# Nanobody substitutions against a ubiquitin Mut7-C domain-containing protein

Target, a ubiquitin Mut7-C domain-containing protein from a marine sediment metagenome (possibly a single domain): MKIKVHLFGKLKELFQEEKSGDSYCIVINAKHQDTIQDVIKKIGISPKEISHAFLNHQYSSLDRKAKDKARLALFGRDMALIYGQYFPKIKD

Starting nanobody, numbered sequentially along the chain: QVQLVESGGGLVQAGGSLRLSCAASGFTYSPLIMAWYRQAPGKEREWVAAIYIVGRRIKYADSVKGRFTISRDNAKNTVYLQMNSLKPEDTAVYYCYVLLTDEYWGQGTQVTVSA

This is the structural model for those sequences.
């Protein structure tokens, strides 16, 4: 299944040479059983580097299962105060 | 289609050096990541070093910082791991890893460091 991963802040700097736009998007394949944490590991990011994750615009824990054709937004610790305090966190 | 061929493994004494190579072929666009992992007997496979290709960022595991250097030949899809000051605890099968849309793994090359 395909997942669109949107990287914000310092996380996007891993993947782009020129700093342009608010985010950077990569597309990767995941297995049906993969969690957000499993996806993060594929791209060489430790769970401890993540401040916030959103799956299809819903604030989500890293143990939530990935979904086919989903939008996954990942925010680094440099963005820790942006959304987490205002939204309920969805868990599996 | 995608092929990863590791070479350069072998037996070396502690304090010695080895250089691993991974020749990658079968893709027409730039990978996101090229990396080395290792797996010691009875242990889980662990990340060692990675290059984020477009962003030109390099990350190392703490256990190898200052001793190992990952590099890439930009004209060829070949990634190298220069391993210096080798220790017996570096003994493992070393795997090449490439991330395109999918993950790809090499067959592994054995590195053995004797005391």
């Amino acid at each position: 299944m395909k997942i669109k991963v949107h990287l914000f802040g310092k996380l996007k700097e891993l993947f782009q040479e020129e700093k342009s736009g608010d985010s950077y998007c990569i597309v990767i394949n995941a297995k049906h059983q993969d969690t957000i944490q499993d996806v993060i590991k594929k791209i060489g990011i430790s769970p401890k580097e993540i401040s916030h994750a959103f799956l299809n615009h819903q604030y989500s824990s890293l143990d939530r299962k990935a979904k086919d054709k989903a939008r996954l937004a990942l925010f680094g610790r440099d963005m820790a105060l942006i959304y987490g305090q205002y939204f309920p966190k969805i868990k599996d | 289609q995608v092929q990863l061929v590791e070479s350069g493994g072998g037996l070396v004494q502690a304090g010695g050096s080895l250089r691993l190579s991974c020749a990658a072929s079968g893709f027409t666009y730039s990978p996101l990541i090229m990396a080395w992992y290792r797996q010691a007997p009875g242990k889980e496979r662990e990340w060692v070093a990675a290059i984020y290709i477009v962003g030109r960022r390099i990350k190392y595991a703490d256990s190898v910082k200052g001793r190992f250097t990952i590099s890439r030949d930009n004209a060829k899809n070949t990634v190298y791991l220069q391993m210096n000051s080798l220790k017996p605890e570096d003994t493992a099968v070393y795997y090449c890893y490439v991330l395109l849309t999918d993950e790809y793994w090499g067959q592994g090359t054995q590195v053995t460091v004797s005391a």

All structures and binding outcomes described here were computed predictions rather than measurements.

## L32Y and T101F

In short, L32Y in CDR1 and T101F in CDR3 likely worsened binding. Tyr32 lay against target Phe15 and Ile26, as leucine had. Phe101 kept the backbone hydrogen bond to target Asn29, but its packing shifted from Ile28 and Asn29 to Val27. Binder Val54 also gained contact with target Phe15 and Gln16. These contacts did not clearly explain the decline, and the starting design remained the parent sequence.

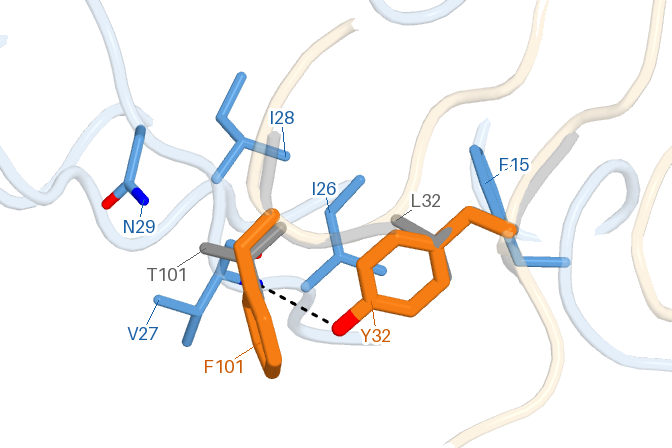
T101F and L32Y near target Phe15 and Ile26 to Asn29, with old side chains gray, new ones orange and target residues blue. In every panel, a dashed line is a polar contact in that particular model; some don't hold up in repeat predictions, and the text doesn't count them.

## Y97Q and D102S

The CDR3 substitutions Y97Q and D102S were expected to weaken the complex greatly, and no reliable binding mode emerged. In the parent sequence, Tyr97 had hydrogen-bonded to the backbone of target Lys42, and Asp102 had packed against and hydrogen-bonded to target Asn29. Shorter side chains may have fallen short of these partners, although their separate effects were unknown. Neither was kept.

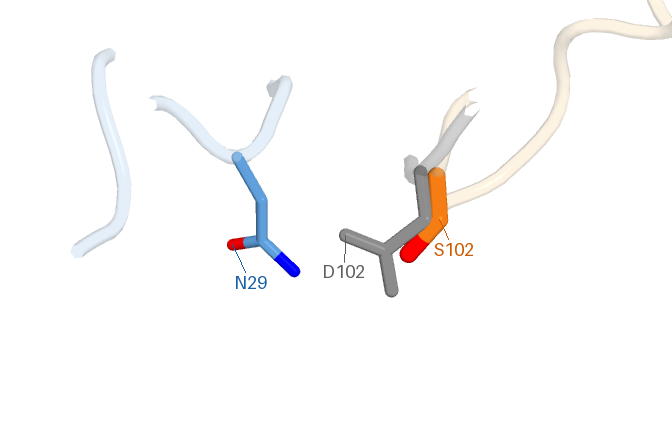
D102S beside target Asn29, overlaid on the parent pose.

## S30E and L32Y

With S30E and L32Y, both in CDR1, predicted affinity increased. Position 30 made no stable target contact as serine or glutamate. Tyr32 retained leucine's contacts with target Phe15 and Ile26, added Ile28 and hydrogen-bonded to the Val27 backbone. Tyrosine plausibly suited a site offering both nonpolar surface and an accessible strand backbone, though its earlier pairing with T101F had produced neither addition.

Elsewhere, framework Tyr37 bonded to the backbone of target Lys41, while binder Arg56 and Leu99 gained packing against target Glu17 and Ile28, respectively. This design became the parent sequence.

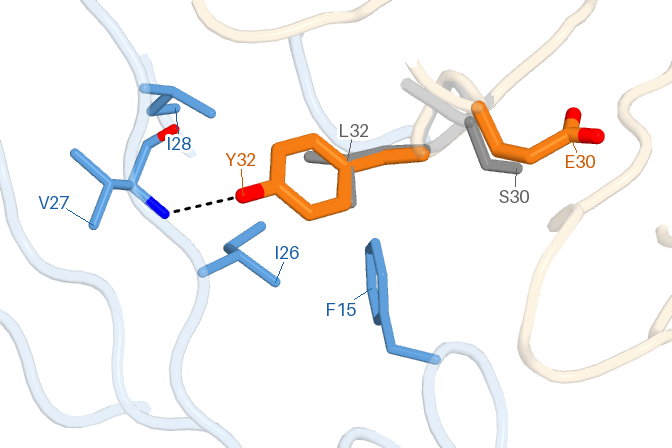
L32Y and S30E with target Phe15, Ile26, Val27 and Ile28.

## Y32S and G55L

For Y32S in CDR1 and G55L in CDR2, the prediction was much worse binding, with no dependable placement of the nanobody. Serine removed the ring that had covered target Phe15, Ile26 and Ile28. Leucine added bulk where glycine had only grazed target Glu13 to Glu17. Lost packing, crowding or both could have been responsible, and the pair was discarded.

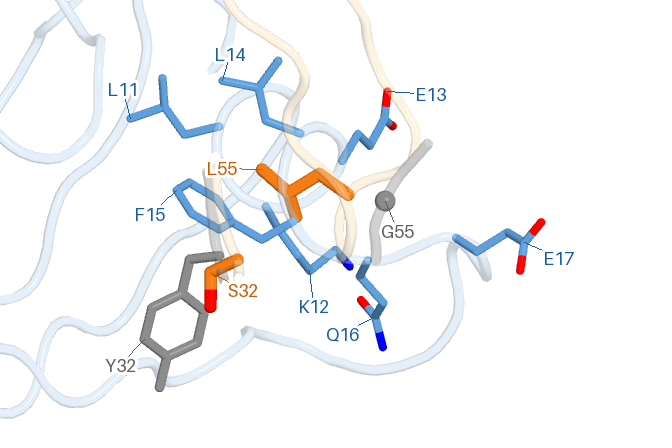
Y32S and G55L overlaid on the parent pose, with target Leu11 to Glu17.

## L100N and E103G

In CDR3, L100N and E103G were expected to destabilize the complex substantially. Position 100 remained at the fringe of target Val27 and Ile28. Glycine, however, lost the packing and salt bridge that Glu103 had made with target Lys42. Binder Tyr32 also lost target Ile28, and Tyr37 its bond to target Lys41, while Tyr52 gained target Gly44. The missing charge pair was a plausible cause, although glycine might also have loosened the loop. The parent sequence was retained.

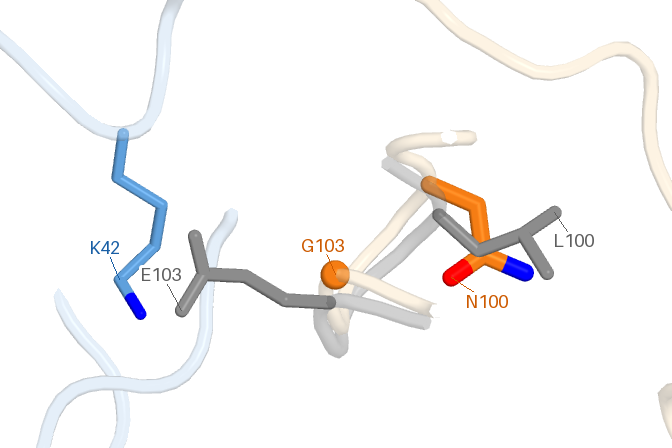
L100N and E103G with target Lys42.

## L99H and T101S

Following L99H and T101S in CDR3, predicted affinity fell sharply and the binding mode became uncertain. Leu99 had packed against target Ile28 and Ile43, nonpolar partners probably ill suited to a polar imidazole. Serine lacked the methyl group of Thr101, which had rested against target Ile28 and Asn29. Neither substitution was carried forward.

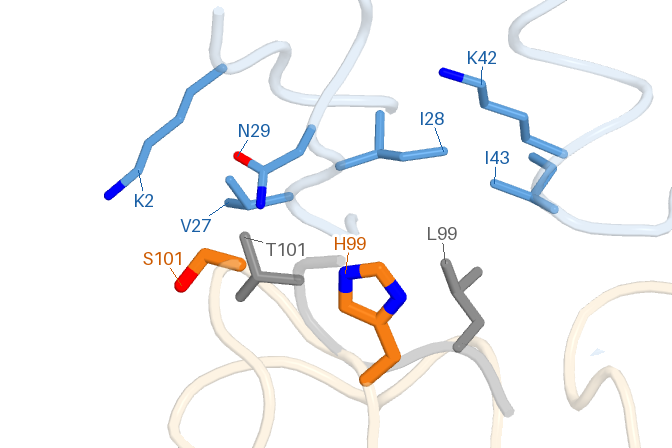
T101S and L99H with target Lys2, Val27 to Asn29, Lys42 and Ile43.

## R57K and L99A

R57K in CDR2 and L99A in CDR3 likely made binding much worse, and the complex could not be modelled with confidence. Lysine preserved the charge of Arg57, which had lain against target Leu14. Alanine was the more drastic change and probably left a gap beside target Ile28 and Ile43, though its effect was not isolated. The parent sequence stood.

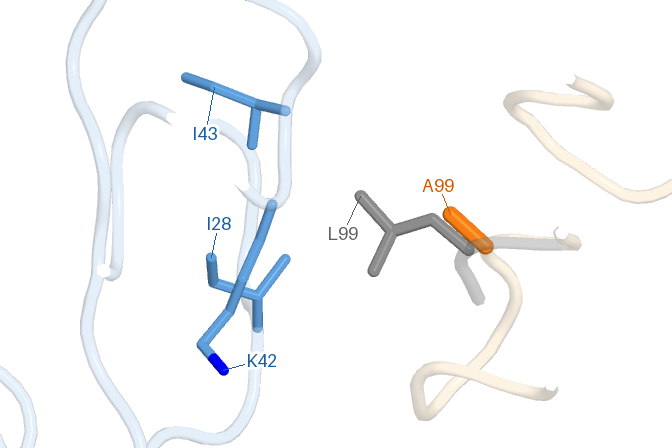
L99A overlaid on the parent pose, near target Ile28, Lys42 and Ile43.

## V54R and G55T

The CDR2 substitutions V54R and G55T were expected to strengthen the complex. Both original residues had only skirted the target. Arg54 now hydrogen-bonded to target Tyr24, while Thr55 packed along target Leu14 to Glu17 and bonded to the Leu14 backbone. Arginine's reach and threonine's compact, hydroxyl-bearing side chain appeared to suit this region, where a helix gave way to a loop.

Binder Arg56 lost its packing and salt bridge with target Glu17, and Tyr32 lost target Ile28, but the new contacts apparently compensated. Both substitutions entered the parent sequence.

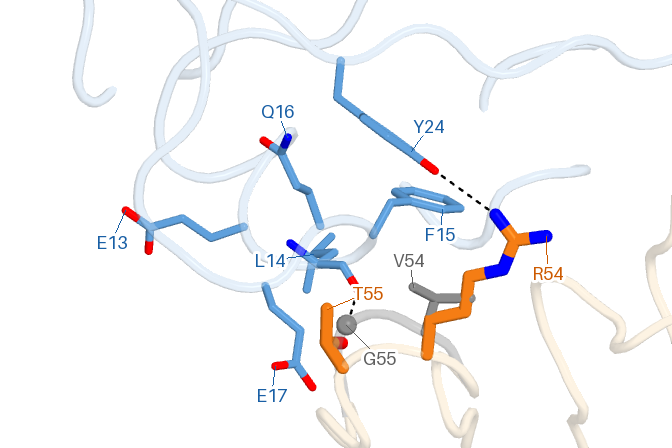
G55T and V54R with target Glu13 to Glu17 and Tyr24.

## Y52F and Y97N

With Y52F in CDR2 and Y97N in CDR3, predicted affinity held about level. Phe52 lost tyrosine's hydrogen bonds to the backbone of target Ile43 and Gly44, but still packed against Leu14 and Phe15 and added packing on Gly44. Asn97 lost the bond to target Lys42, against which binder Leu99 now packed. Both hydroxyls therefore seemed dispensable in this combination. The parent sequence was unchanged.

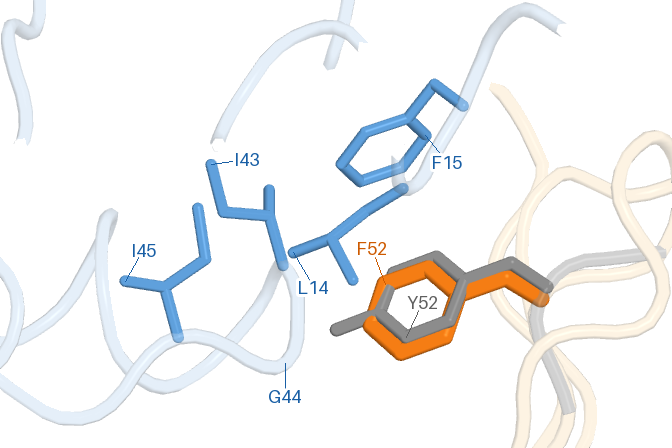
Y52F with target Leu14, Phe15 and Ile43 to Ile45.

## I33L and T101F

For I33L in CDR1 and T101F in CDR3, the forecast was better binding. Leu33 kept target Ile43 but gave up Phe15. Where threonine had packed only against target Ile28, Phe101 spread across Lys2, Val27, Ile28 and Asn29, preserving the backbone bond to Asn29. Binder Tyr32 regained target Ile28, while Asp102 lost its packing on target Asn29.

A broad ring plausibly suited this strand surface. However, T101F had covered less of it in the first design, so any benefit probably depended on the surrounding substitutions. Both changes were carried forward.

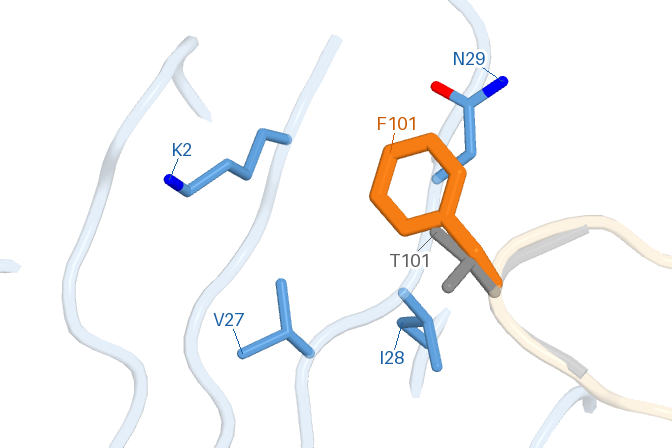
T101F with target Lys2, Val27, Ile28 and Asn29.

## R57K and L99W

R57K in CDR2 and L99W in CDR3 were expected to weaken the complex. Lys57 still packed against target Glu13 and Leu14 but lacked arginine's bond to the Glu13 backbone. Trp99 added target Ile26 and Lys42 to leucine's contacts. Meanwhile, binder Tyr32 lost target Val27 and Ile28, and Lys59 lost target Leu14, although Asp102 regained packing on target Asn29. The large indole may have gained its contacts at the expense of Tyr32. The pair was not adopted.

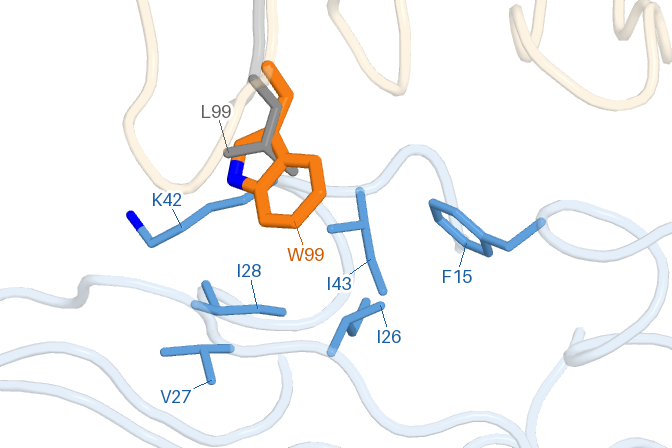
L99W with target Phe15, Ile26 to Ile28, Lys42 and Ile43.

## Y32N and Y97L

As a result of Y32N in CDR1 and Y97L in CDR3, predicted affinity decreased. Asn32 touched only target Phe15, giving up Ile26, Ile28 and the Val27 bond. Leu97 lost tyrosine's packing and hydrogen bond with target Lys42. Because Y97N had been tolerated alongside Y52F, reduced nonpolar coverage at position 32 was the likelier explanation. The parent sequence was kept.

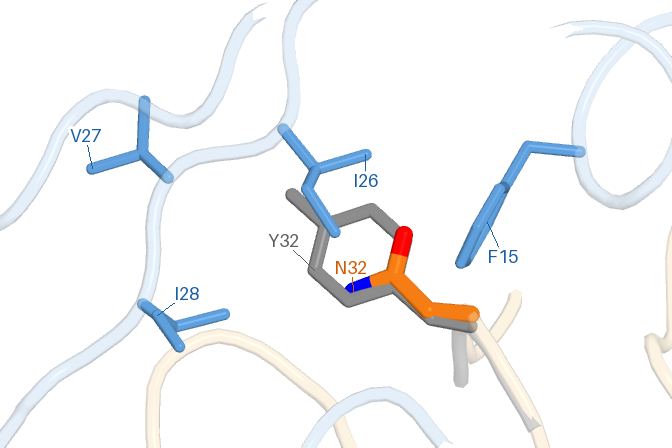
Y32N with target Phe15 and Ile26 to Ile28.

## Y32I and K59R

Y32I in CDR1 and K59R in CDR2 likely made little difference to binding. Ile32 held target Phe15 and Ile26 but lost Ile28 and the Val27 bond. Arg59 preserved lysine's packing on target Leu14 and salt bridge with Glu49, but not its backbone bond to Gly44, against which binder Tyr52 now packed. Nonpolar bulk at 32 and positive charge at 59 seemed sufficient here. Neither substitution was retained.

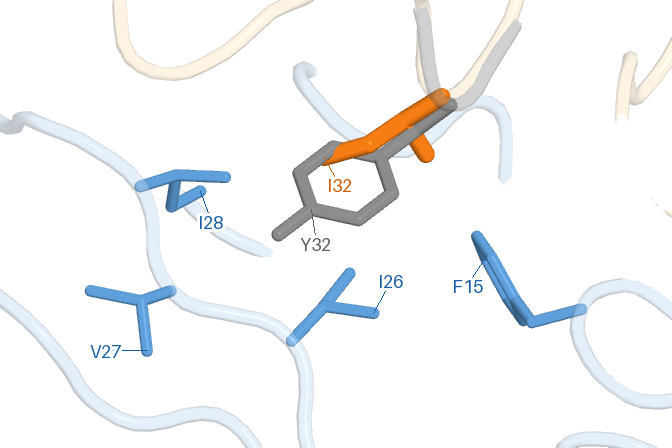
Y32I with target Phe15 and Ile26 to Ile28.

## L99H and F101I

The CDR3 pair L99H and F101I was expected to weaken the complex considerably. His99 kept target Ile28 but exchanged Ile43 for Lys42. Ile101 maintained the backbone bond and packing at target Ile28 and Asn29, yet no longer reached Lys2 or Val27. Binder Asp102 regained packing on target Asn29, but poorer nonpolar coverage by the substituted residues probably outweighed it. The parent sequence stood.

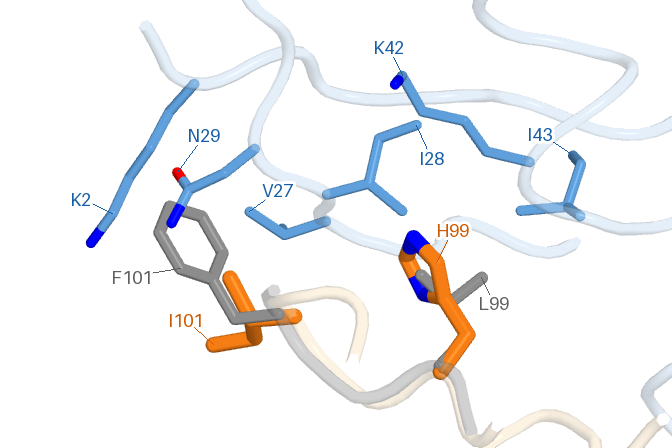
F101I and L99H with target Lys2, Val27 to Asn29, Lys42 and Ile43.

## Y52R and R54K

After Y52R and R54K in CDR2, predicted affinity dropped steeply. Arg52 reproduced tyrosine's contacts but placed a charge against nonpolar target Leu14 and Phe15, a possible penalty. Lys54 lost arginine's hydrogen bond to target Tyr24. Binder Tyr37, Thr55 and Lys59 also lost contacts with target Lys41, Glu17 and Leu14, respectively, suggesting a wider disturbance. Both substitutions were discarded.

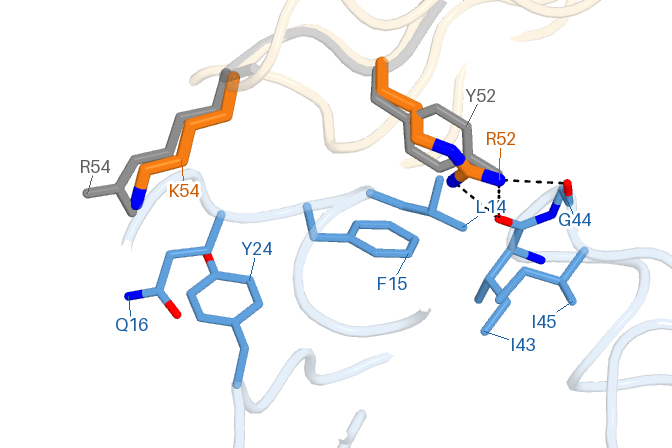
Y52R and R54K with target Leu14 to Gln16, Tyr24 and Ile43 to Ile45.

## R54F and L99K

For R54F in CDR2 and L99K in CDR3, the outlook was much worse binding, without a credible model of the complex. Phenylalanine could not supply the side-chain hydrogen bond to target Tyr24. Lysine would have brought a charge to target Ile28 and Ile43, close to the like-charged Lys42. Either mismatch could have contributed, and neither substitution was kept.

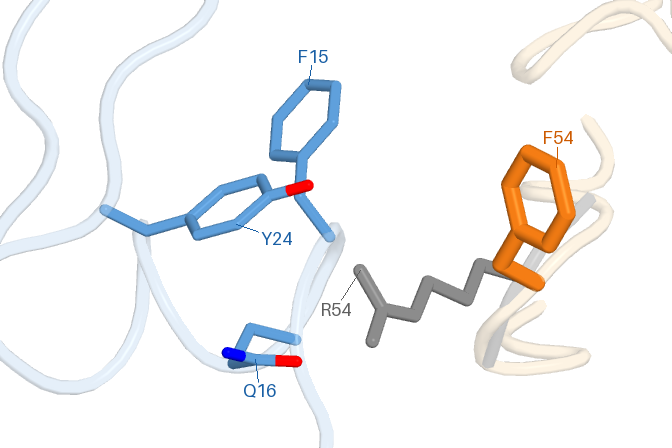
R54F overlaid on the parent pose, with target Phe15, Gln16 and Tyr24.

## R57Y and F101W

R57Y in CDR2 and F101W in CDR3 were expected to leave the complex about as stable as before. Tyr57 kept target Leu14 but lost Glu13. Trp101 retained phenylalanine's contacts except target Val27, suggesting room for a larger ring. Binder Tyr52 and Asp102 gained packing on target Gly44 and Asn29, respectively, while Tyr37 lost target Lys41 and Lys59 lost target Leu14. The parent sequence was not replaced.

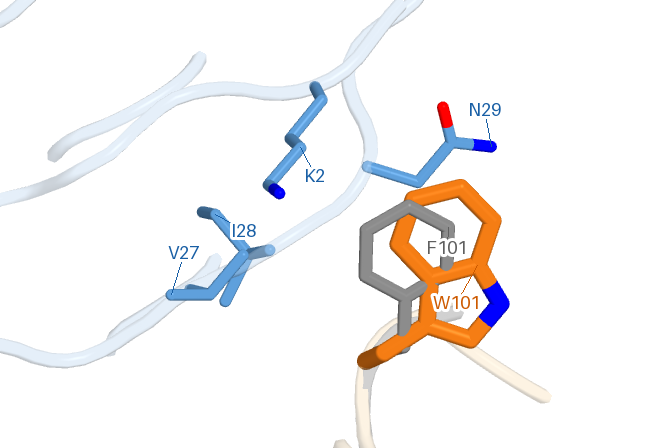
F101W with target Lys2 and Val27 to Asn29.

## L99Y and D102Q

With L99Y and D102Q in CDR3, predicted affinity declined sharply, and no trustworthy pose was obtained. Tyrosine introduced a rigid, hydroxyl-bearing ring where leucine had fitted against target Ile28 and Ile43. Glutamine changed the length and charge of the side chain bonded to target Asn29. Their effects could not be separated, and both were dropped.

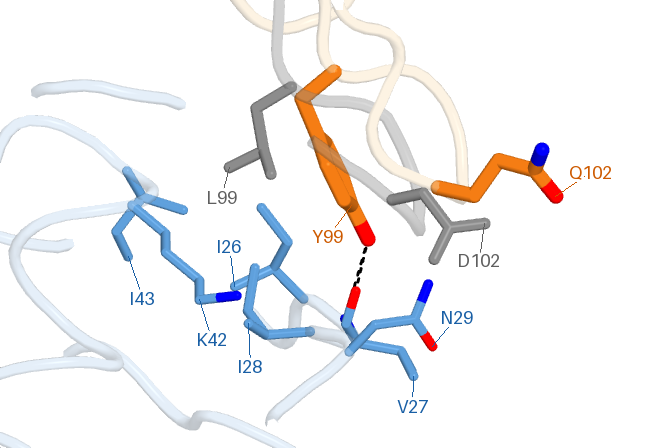
L99Y and D102Q with target Ile26 to Asn29, Lys42 and Ile43.

## The resulting design and the target's preferences

The best design carried S30E, L32Y, I33L, V54R, G55T and T101F. It was predicted to bind far better than the starting nanobody, with a confidently modelled interface.

Its sequence was: QVQLVESGGGLVQAGGSLRLSCAASGFTYEPYLMAWYRQAPGKEREWVAAIYIRTRRIKYADSVKGRFTISRDNAKNTVYLQMNSLKPEDTAVYYCYVLLFDEYWGQGTQVTVSA

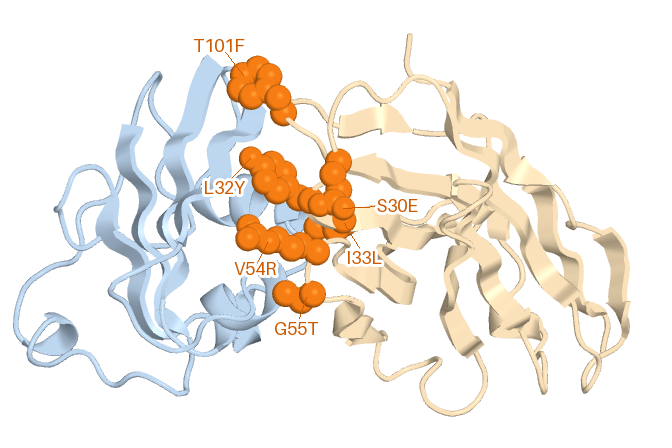
The whole final complex, with the target pale blue, the binder pale orange and side chains differing from the start as orange spheres.

Because substitutions came in pairs, preferences at single positions remained inferences. The predictions favored nonpolar coverage of target Leu14, Phe15, Ile26, Ile28 and Ile43. On the binder, this meant tyrosine or isoleucine at 32, an aliphatic residue at 33, an aromatic ring at 52 and, most consistently, leucine at 99, where every design with a replacement fared worse. In the improved background, phenylalanine or tryptophan suited position 101, whose backbone bonded to target Asn29.

Around this core, the predictions favored Arg54 reaching target Tyr24, Thr55 against the Leu14 backbone, and Asp102 bonding to target Asn29. Complementary charges completed the interface, with binder Glu103 facing target Lys42, lysine or arginine at 59 facing target Glu49, and framework Asp62 facing target Lys48. The hydroxyls at 52 and 97 and the arginine at 57 appeared less critical.

The changes to avoid, according to the predictions, were small polar residues at 32, charge at 52, any of the tested departures from Leu99, and loss of Arg54 or the acidic side chains at 102 and 103.